Client: The target is an Hpt domain-containing protein from a Xanthomonadales bacterium: MSTDQALLELYFESLANRRGELQRGWDELRTGVGDEATVQRIKNHLHQLAGSAGAYGFAGLGDAARTLELVCADWLGAESAARDDVDRFSRRSQGDFDELDYQLEFVLQRAASA

The starting minibinder is: MEEEEETEEERRRRRRRRRRFYFEVFLKAVPALYRQLPKNLERIIEEFEEEGEELDEDSLEELFEKMADEIKAFIEFLIDFLKRIIERLREE

Structure prediction before any mutation:
Amino acid sequence: MSTDQALLELYFESLANRRGELQRGWDELRTGVGDEATVQRIKNHLHQLAGSAGAYGFAGLGDAARTLELVCADWLGAESAARDDVDRFSRRSQGDFDELDYQLEFVLQRAASA
Amino acid sequence: MEEEEETEEERRRRRRRRRRFYFEVFLKAVPALYRQLPKNLERIIEEFEEEGEELDEDSLEELFEKMADEIKAFIEFLIDFLKRIIERLREE
């Protein structure tokens, strides 16, 4: 195994772990269990993902992460009285999450094939 | 089947090669992120300028916090890589 292959392997492990955390957090929002802290944790994961994905050639993943990050930031920046409930927020943002999860799946399935 | 038993010296050499291999993997991770970090910071600055925000204390503090968060993410990513490398080296 080359050092390049090992580098990508470590990145893919990190990505798979992050995908699980994102899915769990999003499910909390969808069921109404989550709160502001849940959205903040999701945003932090998206921030790290957006910041690093381009370095490893996954610009589409990085773009999808940044799109959803900005949506989370808008919700977090709104005054409490103006914020949607978290389940309503997740429904209107589901398309952005689905695109992110598609990009994660695409990258991780290519990794399993290599 | 009969397999030759690995000598202690052969085990030590294998462990040294494995350590050097993962050190080189780590060294590849740093330049990739180093090339990306300035781009990410420039994007944050450009977004601030495009929004036309006033240069008051609150706006500047927010800008600097966003830049600090980006640098933190860079460091945290490298730390994650180190932890994963340590785990790989514990496998024998």

Consultant: All structures and binding outcomes here are computed predictions, not measurements.

Client: The first trial puts leucine in place of the binder's Phe21, which rests against the target's Met1, Ser2, Thr3 and Ala6. Does predicted binding improve over the starting design?

Consultant: No, predicted binding declines sharply. No reliable bound arrangement emerges, so I can only infer that leucine covers the target's N-terminal patch less well than the broad ring. The starting design remains the template, meaning the best design so far.

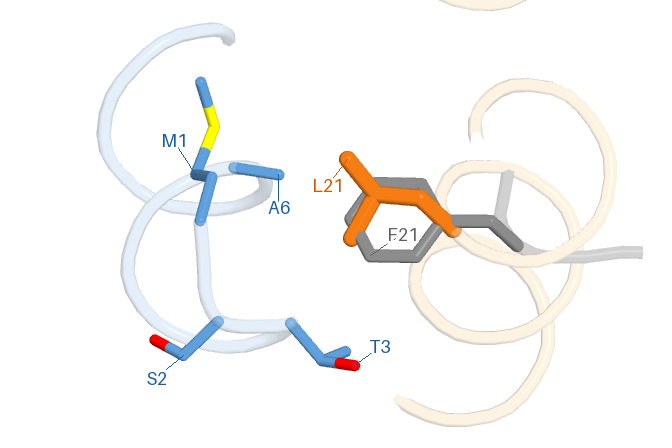
Leucine in place of Phe21, with the old side chain gray, the new one orange, and target Met1, Ser2, Thr3 and Ala6 blue. Dashes in these pictures mark polar contacts in a single prediction; the text counts only contacts that most of the models share.

Client: Binder Leu33 only grazes target Ser52, Ala55 and Tyr56. Would asparagine in its place be expected to raise or lower binding?

Consultant: Raise it, most likely, and by a lot. Asn33 hydrogen-bonds to target Tyr56 and lies against it, probably because an amide can pair with the tyrosine hydroxyl as leucine cannot. Binder Asn40 also settles against target Gly51, while binder Ala32 and Ala73 lose their packing. Asn33 joins the template.

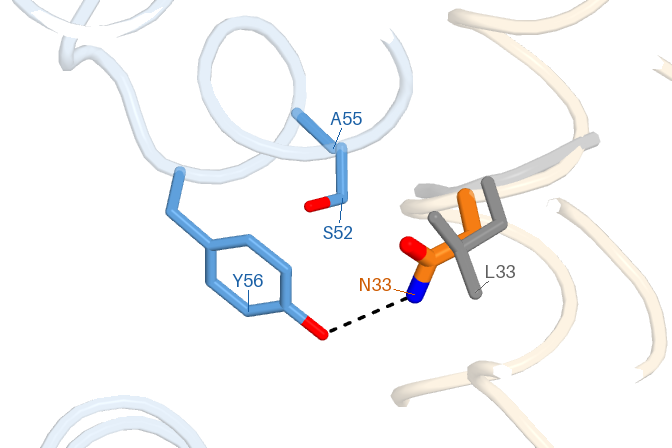
Asparagine in place of Leu33, with target Ser52, Ala55 and Tyr56.

Client: Binder Phe81 contacts target Leu7, Leu10 and Tyr11, and binder Ile85 also meets Leu10. Does tryptophan in place of Phe81, with methionine in place of Ile85, weaken or strengthen the modelled grip?

Consultant: It weakens the predicted grip greatly, leaving no trustworthy placement. Tryptophan may be too bulky here, but its effect cannot be separated from methionine's.

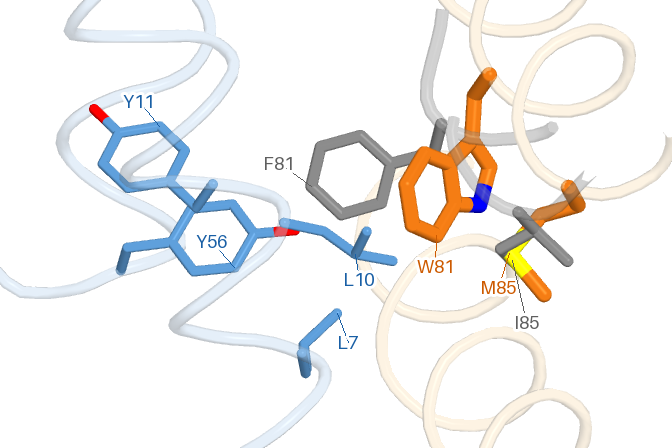
Tryptophan in place of Phe81 and methionine in place of Ile85, overlaid on the earlier pose, with target Leu7, Leu10, Tyr11 and Tyr56.

Client: Would isoleucine in place of that same Phe81 make the binder better, together with alanine in place of Glu42, which has no steady target contact?

Consultant: Probably, yes; predicted binding improves, and both mutations enter the template. Ile81 touches only target Leu10, but binder Ala29 now reaches target Leu7, and binder Lys28 leans on target Asp4. Binder Arg88 loses its salt bridge to target Glu9. A smaller side chain at 81 may let the binder's first helix settle closer, though neither mutation is tested alone.

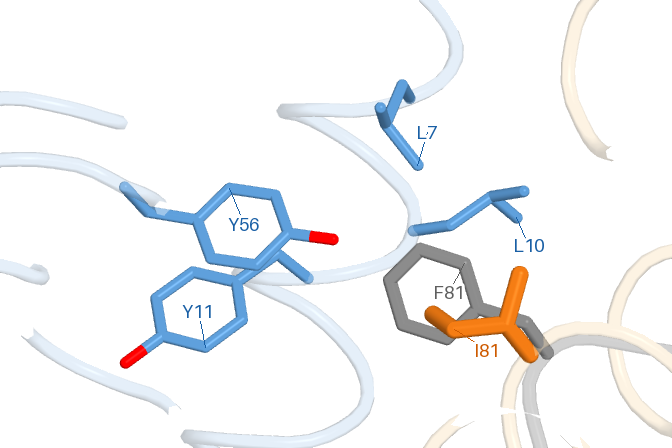
Isoleucine in place of Phe81, with target Leu7, Leu10, Tyr11 and Tyr56.

Client: Next come leucine in place of Pro38 and glycine in place of Ser59, both binder sites without lasting target contact. Is the target predicted to get a stronger partner?

Consultant: Yes, a stronger predicted partner, and both are carried forward. Neither new residue engages the target, so contacts don't explain the gain. Removing a proline might steady the first helix, but that is conjecture.

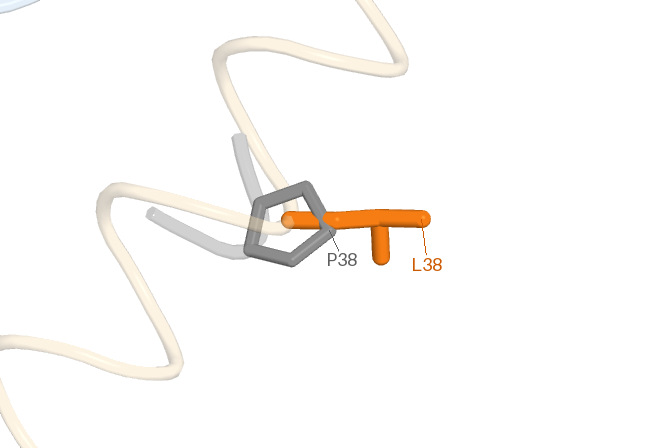
Leucine in place of Pro38, with no target residue near enough to draw.

Client: Binder Asp69 hydrogen-bonds through its backbone to target His47. Does serine in its place improve on the template?

Consultant: No, predicted binding is on a par, so Asp69 stays. Serine keeps the backbone bond and adds a side-chain hydrogen bond to the same histidine, which perhaps only repays the cost of displacing water.

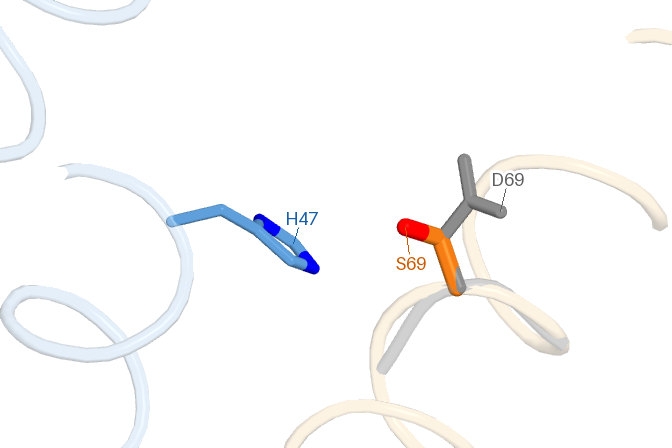
Serine in place of Asp69, with target His47.

Client: Binder Phe77 nestles against target Tyr11, Ser52 and Tyr56, while binder Ile86 has no steady partner on the target. Would serine in place of Phe77 and leucine in place of Ile86 be expected to raise or lower binding?

Consultant: Lower it, the predictions say. Ser77 merely brushes target Gln48 and Ser52. Despite some new contacts elsewhere, binder Asn33 and Ile81 lose their packing against target Tyr56 and Leu10, respectively. The missing ring is the likelier cause, though it isn't isolated.

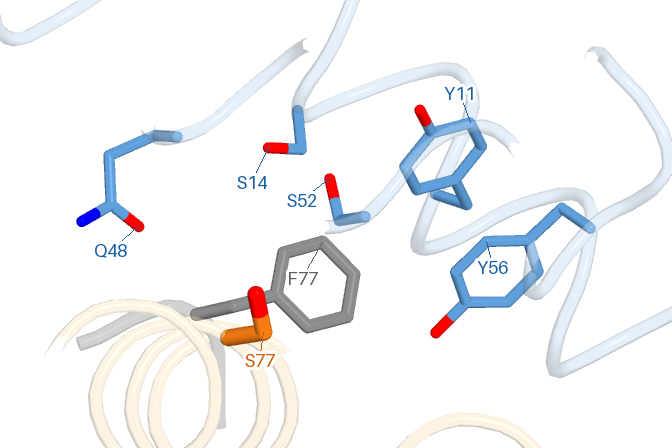
Serine in place of Phe77, with target Tyr11, Ser14, Gln48, Ser52 and Tyr56.

Client: Binder Lys28 lies against target Thr3 and Asp4, with a hydrogen bond to the first and a salt bridge to the second. Binder Arg88 rests on target Leu10 and pairs with Glu13. What do arginine in place of Lys28 and glutamine in place of Arg88 do to the predicted grip?

Consultant: They weaken the modelled grip severely. Arg28 keeps only the salt bridge, and neutral Gln88 hardly reaches either former partner. Binder Asn33 and Asn40 also lose contacts. Both fit and charge may matter, but the blame can't be divided.

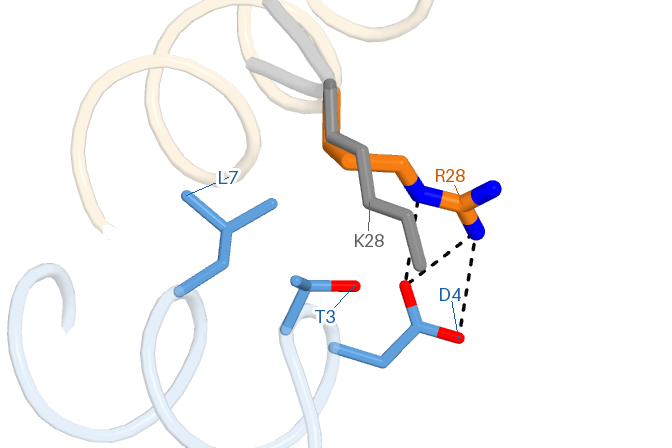
Arginine in place of Lys28, with target Thr3, Asp4 and Leu7.

Client: Binder Gln36 covers target Gly54 and Ala55 and hydrogen-bonds to the latter's backbone. Would isoleucine in place of Gln36, with threonine in place of Lys28, make the binder better?

Consultant: Probably not; it is predicted to be far worse. Thr28 still hydrogen-bonds to target Thr3 but has no salt bridge, and Ile36 simply touches target Ala55. Losing those polar links plausibly outweighs the packing gained elsewhere.

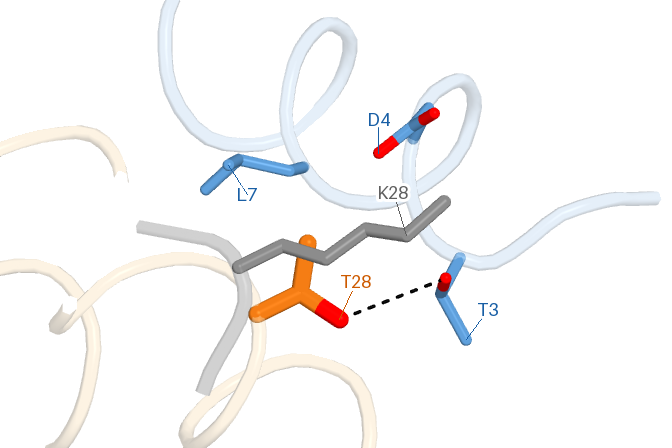
Threonine in place of Lys28, with target Thr3, Asp4 and Leu7.

Client: Is the target expected to get a stronger partner with valine in place of Phe77, the ring against its tyrosines, and alanine in place of binder Phe23, which makes no steady contact with it?

Consultant: No, a weaker one is predicted. Val77 only skims target Ser52, and binder Asn33 and Ile81 again lose packing. Valine is hydrophobic but seems too short to reach the tyrosines, although losing Phe23 could also affect the binder's fold.

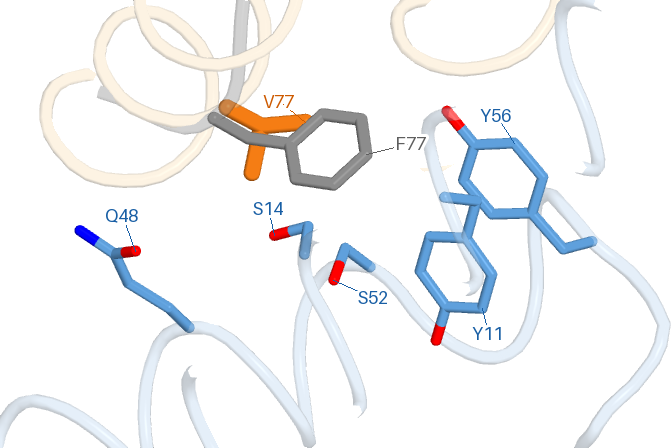
Valine in place of Phe77, with target Tyr11, Ser14, Gln48, Ser52 and Tyr56.

Client: Binder Glu24 scarcely meets target Thr3. Does leucine in its place improve predicted binding?

Consultant: No, computed binding is about level, and the template stands. Leucine makes the same glancing contact, suggesting that this position contributes little.

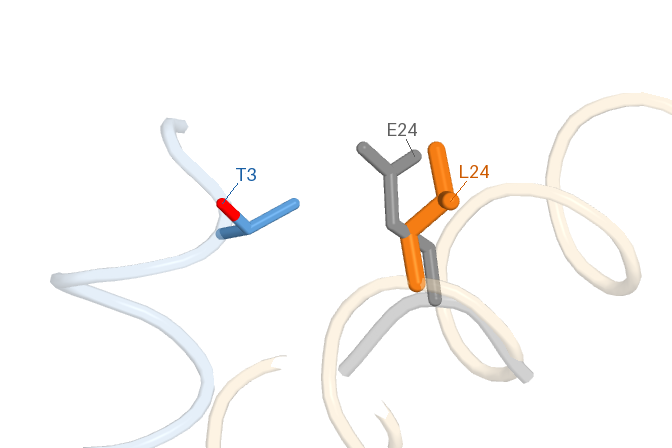
Leucine in place of Glu24, with target Thr3.

Client: Binder Arg84 lies along target Glu13 and Ser14, forming a salt bridge with the glutamate. Would proline in place of Arg84 be expected to raise or lower binding, alongside glutamate in place of Asp69, the backbone partner of target His47?

Consultant: Lower it steeply, by prediction, with no dependable complex to inspect. Proline removes the charge and tends to disrupt helices, making it the main suspect, though Glu69 may contribute.

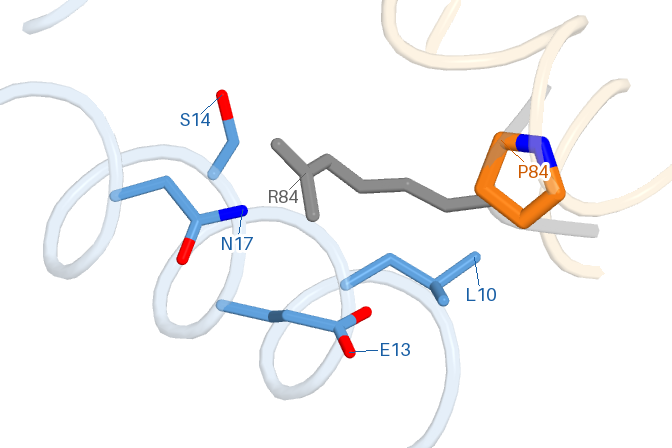
Proline in place of Arg84, overlaid on the earlier pose, with target Leu10, Glu13, Ser14 and Asn17.

Client: Does histidine in place of Arg84 weaken or strengthen the modelled grip, when paired with asparagine in place of Ile85, which sits on target Leu10?

Consultant: It weakens the predicted grip greatly. His84 contacts target Leu10 instead of Glu13 and Ser14, while Asn85 hardly touches that leucine. Binder Val25, Asn33 and Phe77 lose contacts too. The lost salt bridge and a polar amide beside a hydrophobic patch could both be costly.

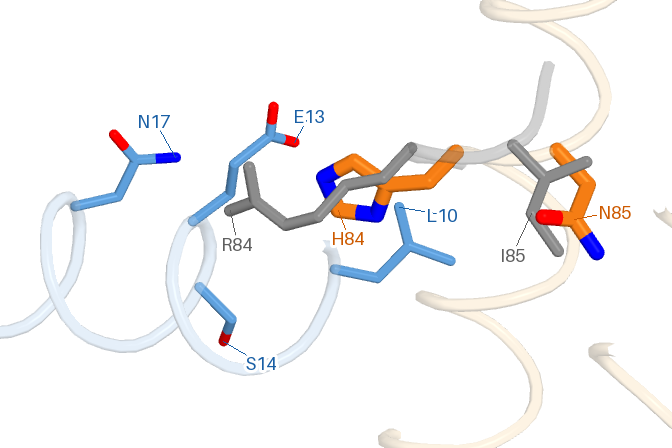
Histidine in place of Arg84 and asparagine in place of Ile85, with target Leu10, Glu13, Ser14 and Asn17.

Client: Would leucine in place of Phe21 and valine in place of Phe77 make the binder better? Those rings cover the target's N-terminus and tyrosines, respectively.

Consultant: Probably not; it looks much worse in the predictions. Leu21 keeps target Thr3 and Ala6 but misses Met1 and Ser2, and Val77 just grazes target Ser52. Binder Lys28 and Asn33 also lose packing. Both smaller side chains seem to leave useful surface uncovered.

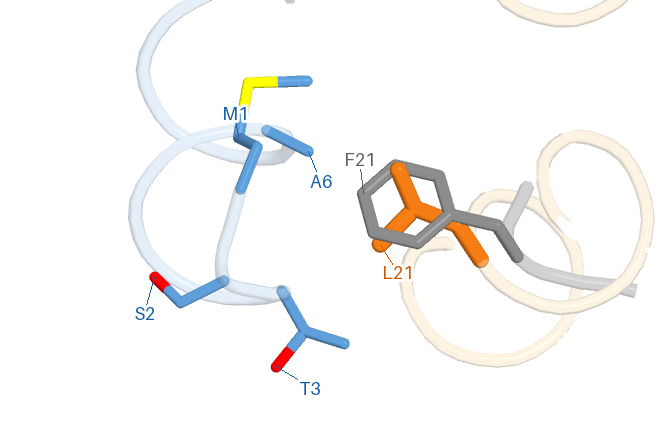
Leucine in place of Phe21, with target Met1, Ser2, Thr3 and Ala6.

Client: Is arginine in place of Phe77 predicted to give a stronger partner, together with asparagine in place of Glu24, at the fringe of target Thr3?

Consultant: No, a far weaker one is expected. Asn24 stays marginal. Arg77 hydrogen-bonds to target Gln48 and lies against it and Ser52, but leaves both tyrosines, while binder Asn33, Asp69 and Ile81 lose contacts. A long, charged side chain apparently cannot stand in for the ring.

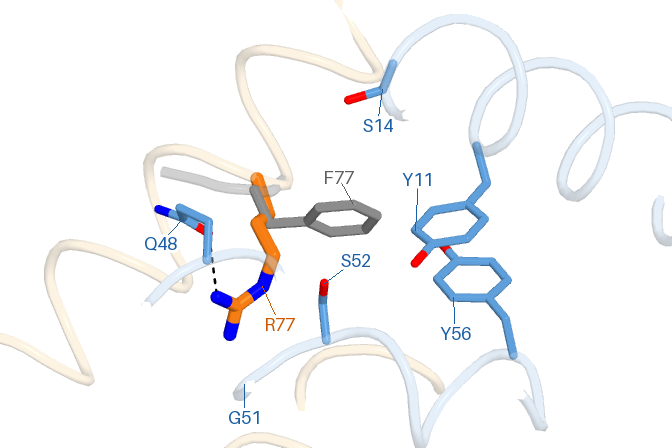
Arginine in place of Phe77, with target Tyr11, Ser14, Gln48, Gly51, Ser52 and Tyr56.

Client: Binder Ile81 and Arg88 both touch target Leu10, and the arginine pairs with target Glu13. Does computed binding improve with methionine in place of Ile81 and alanine in place of Arg88?

Consultant: No, predicted binding falls heavily, and the binder has no convincing placement. Alanine cannot form the salt bridge, and flexible methionine may fit less snugly, but their shares are unknown.

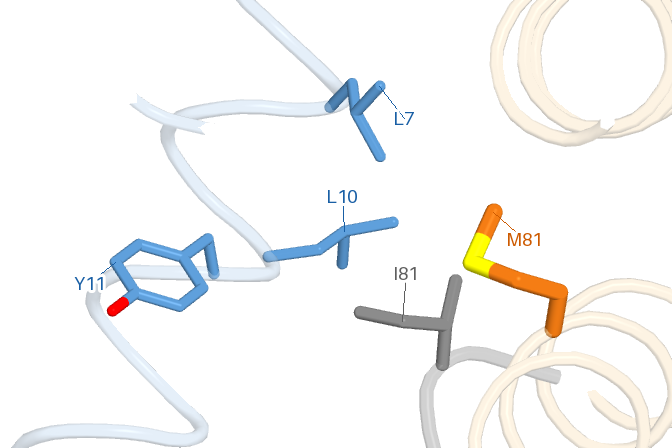
Methionine in place of Ile81, overlaid on the earlier pose, with target Leu7, Leu10 and Tyr11.

Client: Which design is best overall?

Consultant: The template carrying Asn33, Leu38, Ala42, Gly59 and Ile81. It is predicted to bind far better than the start, with a confidently modelled interface: MEEEEETEEERRRRRRRRRRFYFEVFLKAVPANYRQLLKNLARIIEEFEEEGEELDEDGLEELFEKMADEIKAFIEFLIDILKRIIERLREE

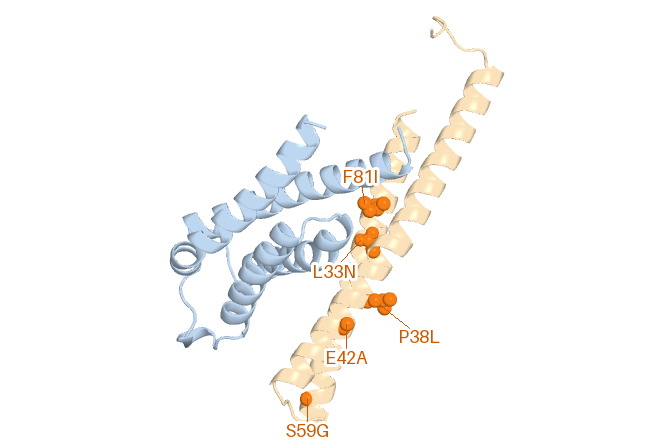
The final complex, with the target pale blue, the binder pale orange and the changed side chains as orange spheres.

Client: What does this target want from a binder?

Consultant: On the binder's first helix, the predictions favor phenylalanine at 21 over the target's N-terminus and asparagine at 33 against target Tyr56, each supported by a single mutation. Paired mutations suggest keeping lysine at 28 for target Thr3 and Asp4, and glutamine at 36 for the backbone of target Ala55.

On the second helix, again judging from pairs, they favor an aromatic ring at 77 against target Tyr11 and Tyr56, isoleucines at 81 and 85 on target Leu10, and arginines at 84 and 88 beside target Glu13. Leu38, Ala42 and Gly59 accompany gains without steady contact, so positions off the interface deserve attention too.

The predictions disfavor shrinking the rings at 21 and 77, putting charge at 77, removing the salt bridges to target Asp4 and Glu13, and probably great bulk at 81 or proline at 84.